Biochemist: Which surface of bacterial peptide deformylase does this nanobody cover?

Structural biologist: A patch of loops, with neighboring helices, a short stretch of strand and part of the N-terminal segment. All structures and binding outcomes here come from computation rather than experiment.

Biochemist: The target sequence is MAEHDEHETETDEQEAPRLDPERAARRAAAMRMVRQWGDPVLKSRAMPVTRFDDDLRQQVEGMGAIMDDAFGIGLAATQLGKLNRVLVYRVEQDSPVIALVNPELEWSGEERESAEEGCLSLQGVLVEVERPVNVRVRAQDETGAPVTVEASGLEARVIQHEMDHLDGVLILDRTSRGERKQAIRALREQAAADEAA

The starting nanobody is QVQLVESGGALVQPGGSLRLSCAASGFTFINTFTRWYRQAPGKEREWVAGIESLTGITSYEDSVKGRFTISRDDARNTVYLQMNSLKPEDTAVYYCAKSDGWWNFKIKTYWGQGTQVTVSS

A model of the two together, with the target as the first chain:
Amino acid sequence: MAEHDEHETETDEQEAPRLDPERAARRAAAMRMVRQWGDPVLKSRAMPVTRFDDDLRQQVEGMGAIMDDAFGIGLAATQLGKLNRVLVYRVEQDSPVIALVNPELEWSGEERESAEEGCLSLQGVLVEVERPVNVRVRAQDETGAPVTVEASGLEARVIQHEMDHLDGVLILDRTSRGERKQAIRALREQAAADEAA
Amino acid sequence: QVQLVESGGALVQPGGSLRLSCAASGFTFINTFTRWYRQAPGKEREWVAGIESLTGITSYEDSVKGRFTISRDDARNTVYLQMNSLKPEDTAVYYCAKSDGWWNFKIKTYWGQGTQVTVSS
């Protein structure tokens, strides 16, 4: 008798979406570049970019590729161990990656919203974070040209998340005391499990 | 159309075991966070356990650690909560919640209807 049930009795069962082996390998490679909780670099303040040269442009291009391969929608240079004020993000899958160099918050609105945030540097963690819904950010692009971004909703949230990284601030520092305690416990357990492997 | 269906809640004696299921359909996201919550009468809903689909990383609330195990069956798109050494204080309605990952530009959480677990002699 076949052990394959074929699910003849239930029509609501579905196979989970799967990542093909090549794409999984790319994600694994990208994630090896991303500094994880416990690395002191994540608590460090990044310094302003003063040279807008080919090394910077290569850094930006590489950050975008790592972000995409890791299935992230934002990435800060700090998360790659680079302490300069560069972040990249993409909130729409079919849009170009946006780079912000030397971003500064010019203005934030009064309306605030709580939503769950995760982080490539805090795998397995999802915590509630309250943030302004609307922000205006002044920055430069990778060529040094001035950029102003007026963002709302998800875009605003992602930019603020990545700017926090440049100041050594994690979502653990923005969430409630209870959520922080639970998240740190989980991260310590994951770190211990990874060490034993 | 996204759906979550919990099952497996029952009446069980202290020290017993129970396995809850959270069957998902309509999800197209490669990365999701699936979490179990519980709510006892007159108490706030509390997080119990979670699993991230891409990494398989699991996490547990302190009072269930070592007794409860979250796992998954990708062929059935189902997440399980294996509950061993059950205690009367585990009595609650258990809810499955599933949140989409980073990739789809939203963190939206979907909830099941809940399944009752009662631990008493």
């Amino acid at each position: 008798m076949a052990e394959h049930d074929e699910h003849e009795t239930e029509t609501d069962e579905q196979e989970a979406p799967r990542l093909d082996p090549e794409r999984a390998a790319r994600r694994a490679a990208a994630m090896r570049m991303v500094r994880q909780w416990g690395d002191p670099v994540l608590k460090s303040r990044a310094m302003p970019v003063t040279r807008f040269d080919d090394d910077l442009r290569q850094q930006v291009e590489g950050m975008g590729a790592i972000m995409d391969d890791a299935f992230g929608i934002g990435l800060a240079a700090t998360q790659l161990g680079k302490l300069n004020r560069v972040l990249v993000y993409r909130v729409e899958q079919d849009s170009p990656v946006i780079a912000l160099v030397n971003p500064e918050l010019e203005w934030s609105g009064e309306e605030r919203e709580s939503a769950e945030e995760g982080c490539l540097s805090l795998q397995g963690v999802l915590v509630e974070v309250e943030r302004p819904v609307n922000v205006r950010v002044r920055a430069q692009d990778e060529t040094g040209a001035p950029v102003t971004v007026e963002a709302s909703g998800l875009e605003a949230r992602v930019i603020q998340h990545e700017m926090d990284h440049l100041d050594g601030v994690l979502i653990l520092d923005r969430t409630s005391r209870g959520e922080r305690k639970q998240a740190i416990r989980a991260l310590r357990e994951q770190a211990a499990a990874d060490e034993a492997a | 159309q996204v759906q979550l269906v919990e099952s497996g809640g029952a009446l069980v004696q202290p020290g017993g075991s129970l396995r809850l299921s959270c069957a998902a359909s309509g999800f197209t996201f490669i990365n999701t966070f699936t979490r179990w919550y519980r709510q006892a009468p007159g108490k706030e809903r509390e997080w119990v356990a979670g699993i991230e689909s891409l990494t398989g990383i699991t996490s547990y609330e302190d009072s269930v650690k070592g007794r409860f195990t979250i796992s998954r069956d990708d062929a059935r798109n189902t997440v399980y909560l294996q509950m061993n050494s059950l205690k009367p204080e585990d009595t609650a309605v258990y809810y499955c919640a599933k949140s989409d990952g980073w990739w789809n530009f939203k963190i939206k959480t979907y909830w099941g209807q809940g399944t009752q677990v009662t631990v008493s002699s």

Numbering runs sequentially along each chain, with no antibody scheme. The first round combines Thr55→Ser in CDR2 with Ser99→Ala in CDR3. Does the variant lose affinity?

Structural biologist: No, it gains predicted affinity. Ser55 keeps threonine's light touch on target Arg27 and Gln123 and also grazes Gly124, while Ala99 gives up a marginal contact with target Glu116. These small shifts don't explain the gain, and neither change is tested alone. Both enter the baseline, our best design so far.

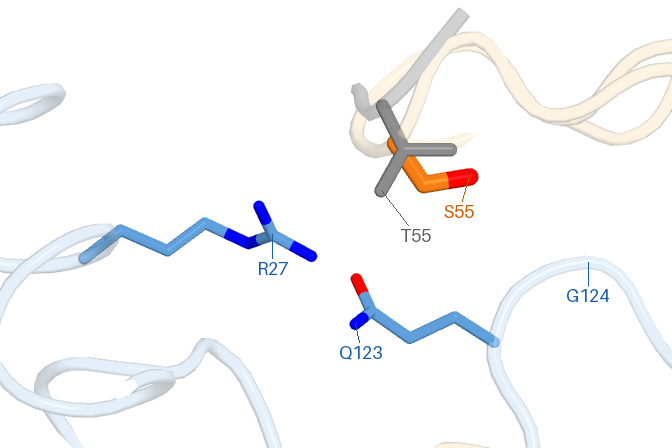
Thr55→Ser, with the old side chain gray, the new one orange, and target Arg27, Gln123 and Gly124 blue. Only one of the repeated predictions is pictured each time, with dashes for its possible hydrogen bonds; the discussion ignores those that don't recur across predictions.

Biochemist: Tell me plainly whether Leu54→Met in CDR2 helps or harms binding.

Structural biologist: It harms predicted binding. Leu54 rests against target Arg27, but the methionine variant has no reliable modelled pose, so contacts can't say why. Leucine stays.

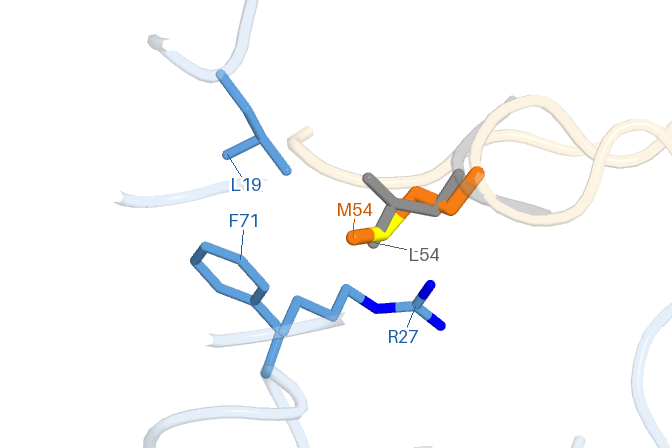
Leu54→Met beside target Leu19, Arg27 and Phe71.

Biochemist: Is Trp103→Gly in CDR3 worth pursuing?

Structural biologist: Yes, it is predicted to bind far better and joins the baseline. Tryptophan only brushes target Phe71, and glycine brushes Phe71 and Ile73. The gains come elsewhere: binder Ile30, Leu54 and Trp102 now pack against target Pro17, Leu19 and Leu154, respectively. Removing bulk probably lets the nanobody settle more closely.

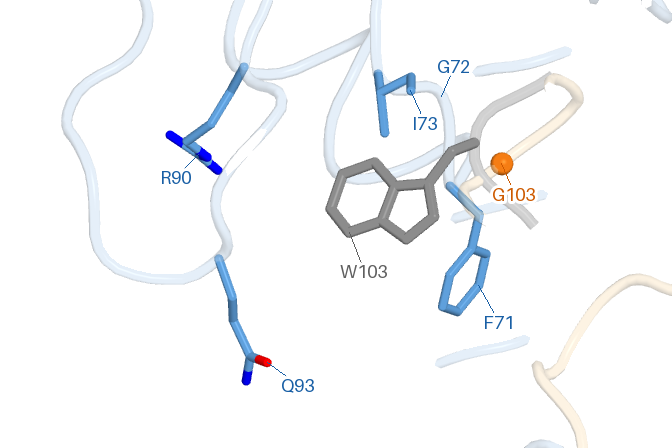
Trp103→Gly near target Phe71, Gly72 and Ile73.

Biochemist: Does Gly101→Leu in CDR3 compromise binding relative to that baseline?

Structural biologist: No, it's a large predicted improvement, and it carries forward. Glycine has no stable partner, whereas leucine meets target Leu126, plausibly burying hydrophobic surface. Binder Arg35 and Trp102 also gain hydrogen bonds to the backbones of target Leu126 and Val91, respectively. Some contacts go, including binder Thr109's hydrogen bond to target Glu116.

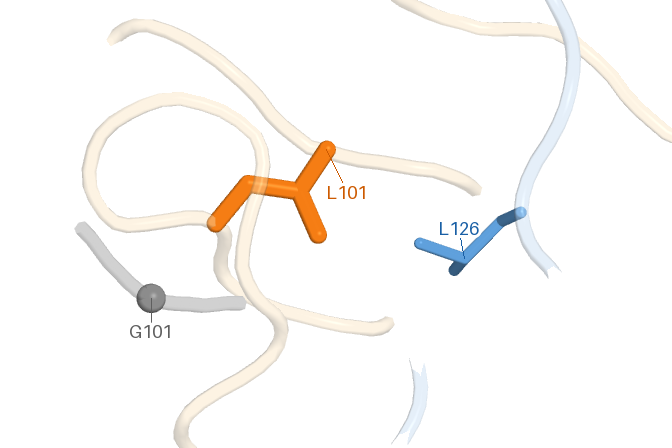
Gly101→Leu beside target Leu126.

Biochemist: Is Gly103→Leu going to bind worse?

Structural biologist: Yes, far worse in the prediction, so glycine stays. Leucine turns a glancing contact with target Ile73 into packing, but both newly gained hydrogen bonds disappear, as does binder Asn104's packing on target Gly118. A bulky side chain here seems to displace its neighbors.

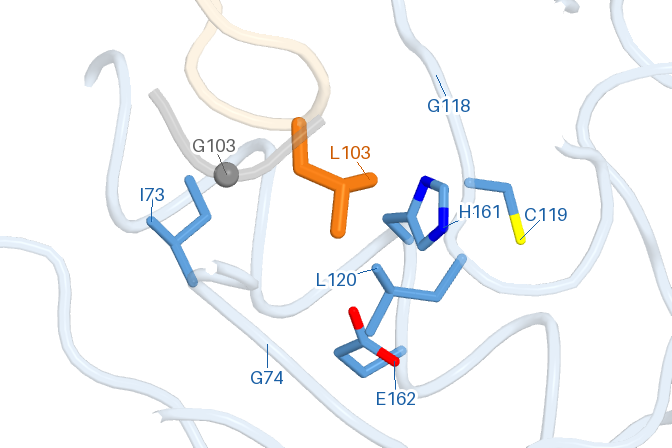
Gly103→Leu, with the old binder laid onto the new pose, near target Ile73, Gly118, Cys119 and His161.

Biochemist: Does Leu54→Tyr strengthen the binder's hold?

Structural biologist: No, modelled binding weakens, and the baseline stands. Leucine by now contacts target Leu19, Arg27 and Phe71; tyrosine loses Leu19. Binder Ile30 and Asp74 also let go of target Pro17 and Ala16, suggesting that the larger ring unsettles the fit against the N-terminal segment.

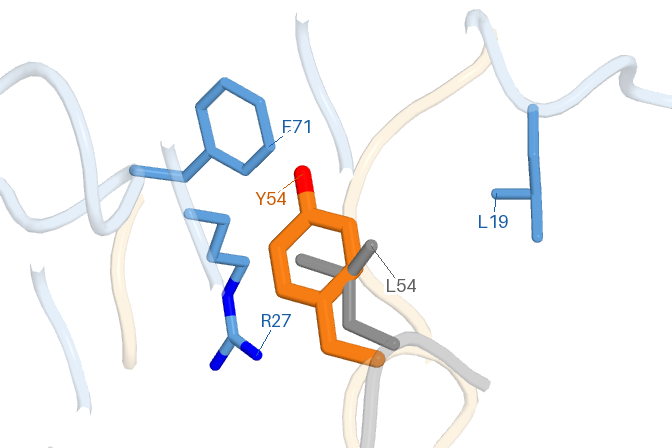
Leu54→Tyr among target Leu19, Arg27 and Phe71.

Biochemist: Does the Ser55→Arg variant lose affinity?

Structural biologist: No, predicted affinity is about preserved. Arginine trades serine's packing on target Gln123 for a salt bridge to target Asp194, while binder Arg35 and Glu52 lose hydrogen bonds to the target backbone. Gains and losses may cancel. Serine stays.

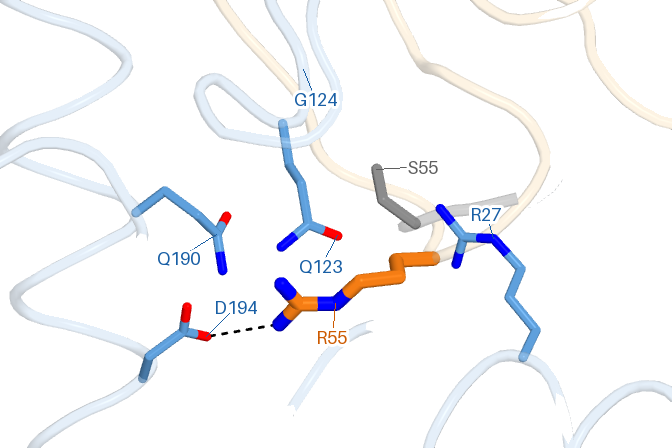
Ser55→Arg with target Arg27, Gln123 and Asp194.

Biochemist: Do Arg35→Thr in CDR1 and Asn104→Tyr in CDR3 together help or harm?

Structural biologist: They greatly harm predicted binding, and neither is kept. In the baseline, Arg35 forms a salt bridge with target Glu116 besides its bond to Leu126. Asn104 lies against target Gly118 and Cys119, bonding to Gly118 backbone to backbone. The variant can't be placed with confidence, and either change could be responsible.

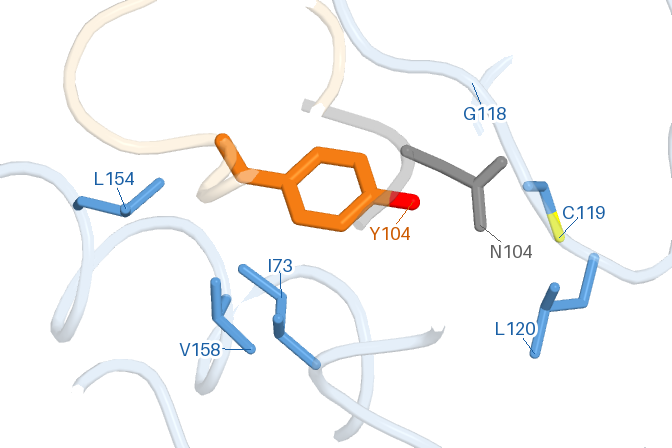
Asn104→Tyr, with the variant laid onto the earlier design's pose, near target Gly118, Cys119 and Leu120.

Biochemist: Is Leu54→Glu with Trp102→Gln in CDR3 worth pursuing?

Structural biologist: No, it is expected to bind worse and is dropped. Glu54 forms a salt bridge with target Arg27 but loses Leu19 and Phe71. Gln102 keeps the contact with target Ile73 and the bond to Val91, exchanging Gln93 for Leu154. Lost hydrophobic packing at binder position 54 is a plausible cause, though this round doesn't isolate it.

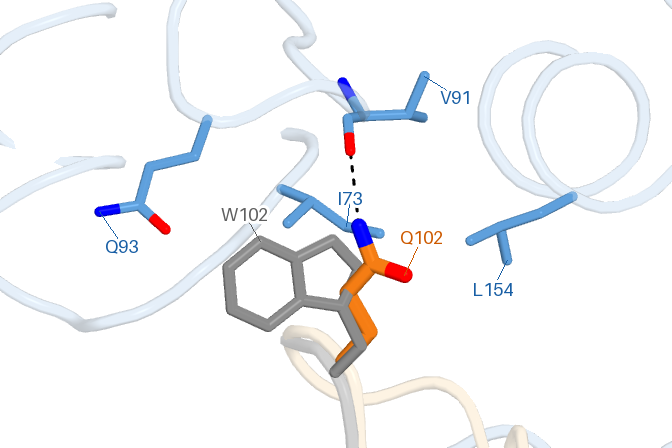
Trp102→Gln among target Ile73, Val91, Gln93 and Leu154.

Biochemist: Does Phe33→Leu in CDR1 compromise binding?

Structural biologist: Yes, the prediction says it does, so phenylalanine stays. Its ring spans target Gly124, Val125 and Leu126, while leucine reaches only Leu126. Binder Arg35 also loses its bond to the target backbone, and Ser55 its packing. A broad ring seems to cover this loop better.

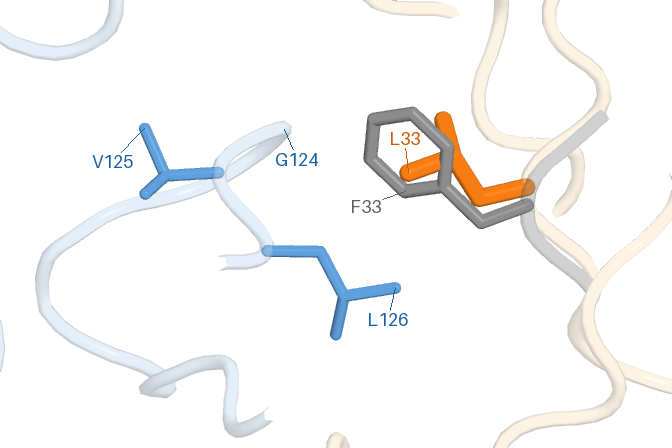
Phe33→Leu against target Gly124, Val125 and Leu126.

Biochemist: Is Ile30→Thr with Phe33→Arg, both in CDR1, going to bind worse?

Structural biologist: Yes, computed binding is far worse, and the baseline holds. Ile30 nestles among target Pro17, Arg18, Leu19 and Phe71; threonine retains only Phe71. Arg33 hydrogen-bonds to the backbone of target Gly124 but packs only against Leu126. Both changes give up nonpolar coverage, so both may contribute.

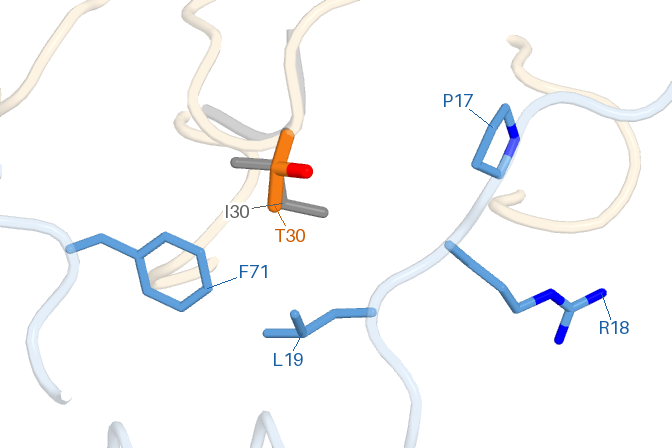
Ile30→Thr near target Pro17, Arg18, Leu19 and Phe71.

Biochemist: Does Gly103→Trp strengthen the hold of the current baseline?

Structural biologist: No, predicted binding gets much weaker, and glycine remains. Glycine skims target Phe71, Gly72 and Ile73, whereas tryptophan finds no lasting partner. As with leucine here, binder Arg35 and Trp102 lose their bonds to the target backbone. The loop apparently needs glycine's small size or its backbone freedom.

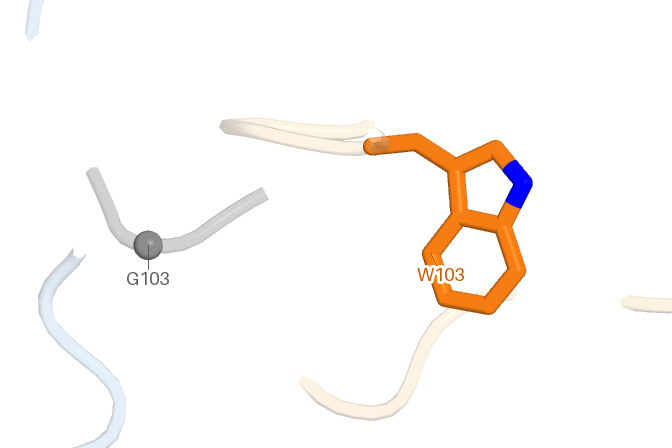
Gly103→Trp, with the old binder laid onto the new pose and no target residue close enough to draw.

Biochemist: Does Ser55→Glu with Leu101→Ile lose affinity?

Structural biologist: Yes, predicted affinity falls, and neither is kept. Glu55 swaps packing on target Gln123 for a salt bridge with Arg27, and Ile101 still meets target Leu126. Binder Phe33 loses target Val125, while binder Arg35 and Glu52 lose hydrogen bonds. The two changes' effects can't be separated.

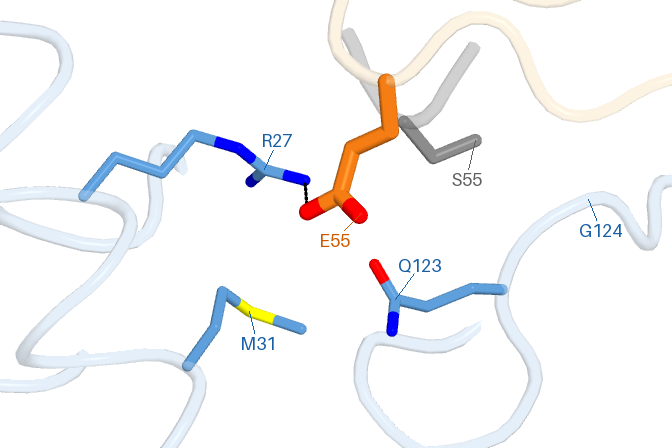
Ser55→Glu near target Arg27, Met31, Gln123 and Gly124.

Biochemist: Does Ser55→Asp on its own help or harm?

Structural biologist: It harms modelled binding, so serine stays. Aspartate likewise trades target Gln123 for a salt bridge with Arg27, and binder Glu52 stops packing on target Gly124. The new ion pair may not repay the cost of stripping water from a carboxylate.

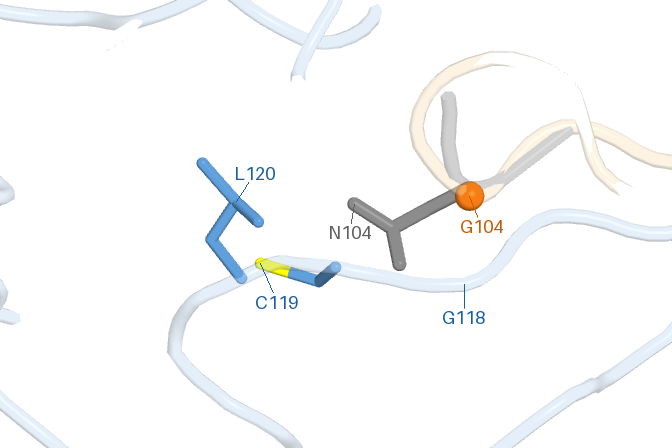
Asn104→Gly beside target Gly118, Cys119 and Leu120.

Biochemist: Let me keep the order straight, because Phe33→Tyr with Asn104→Gly comes just before that aspartate round, on the same baseline. Is this pair worth pursuing?

Structural biologist: No, it is predicted to bind worse and is dropped. Tyr33 adds a hydrogen bond to the backbone of target Gly124 but loses Val125. Gly104 keeps the backbone bond to target Gly118 but loses asparagine's packing on Gly118 and Cys119. Either loss could matter. Ser55→Asp then follows, and it too leaves the baseline unchanged.

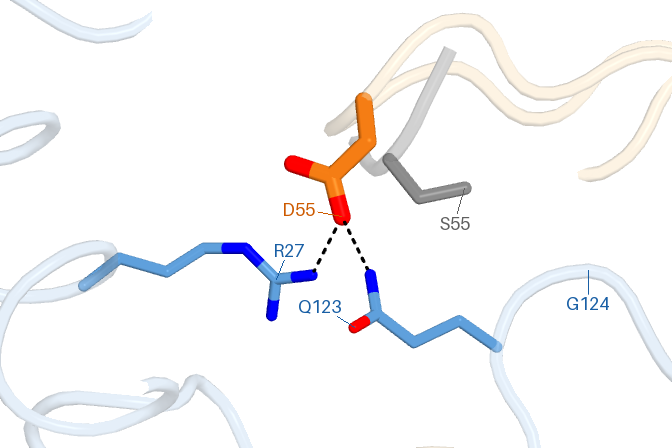
Ser55→Asp near target Arg27, Gln123 and Gly124.

Biochemist: Do Trp102→Phe and Lys106→Arg, both in CDR3, compromise binding?

Structural biologist: No, the prediction roughly matches the baseline, which is retained. Phe102 packs against target Ile73, Val91 and Leu154 but loses Gln93 and the hydrogen bond to Val91. Arg106 keeps lysine's backbone bond to target Glu116 and adds salt bridges to Glu116 and Glu128. Binder Arg35 loses its bond to target Leu126, so the exchanges may balance.

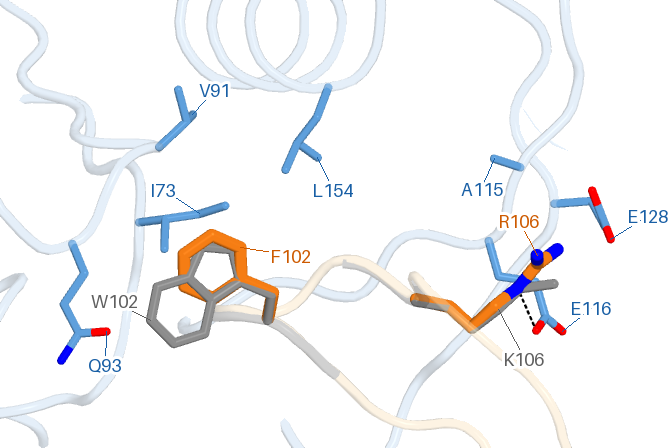
Trp102→Phe and Lys106→Arg with target Ile73, Val91, Glu116, Glu128 and Leu154.

Biochemist: Which design is best overall?

Structural biologist: The one carrying Thr55→Ser, Ser99→Ala, Gly101→Leu and Trp103→Gly. It is predicted to bind far better than the start, with a confidently modelled interface.

Its sequence is QVQLVESGGALVQPGGSLRLSCAASGFTFINTFTRWYRQAPGKEREWVAGIESLSGITSYEDSVKGRFTISRDDARNTVYLQMNSLKPEDTAVYYCAKADLWGNFKIKTYWGQGTQVTVSS

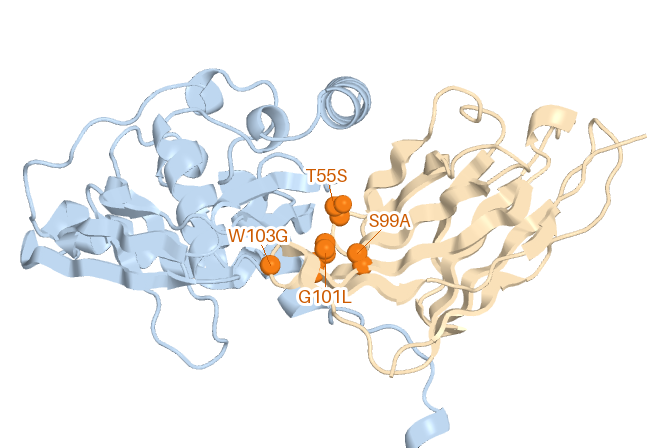
The whole final complex, with the target pale blue, the binder pale orange and the side chains that differ from the start as orange spheres.

Biochemist: What does this target want from a binder?

Structural biologist: The predictions most clearly favor glycine at binder position 103 and leucine at 101, facing target Leu126. They also favor hydrophobic coverage: binder Phe33 across target Gly124 to Leu126, and binder Leu54 and probably Ile30 against target Leu19 and Phe71. Binder Arg35, Asn104 and an aromatic residue at 102 look useful, though they change only in pairs. Binder Phe105 packs broadly, and framework Asp62 and Lys65 form salt bridges, but these go untested.

Binder position 55 accepts serine or arginine. The predictions argue against acidic residues there, bulk at 103, and giving up nonpolar packing just to add a salt bridge or hydrogen bond.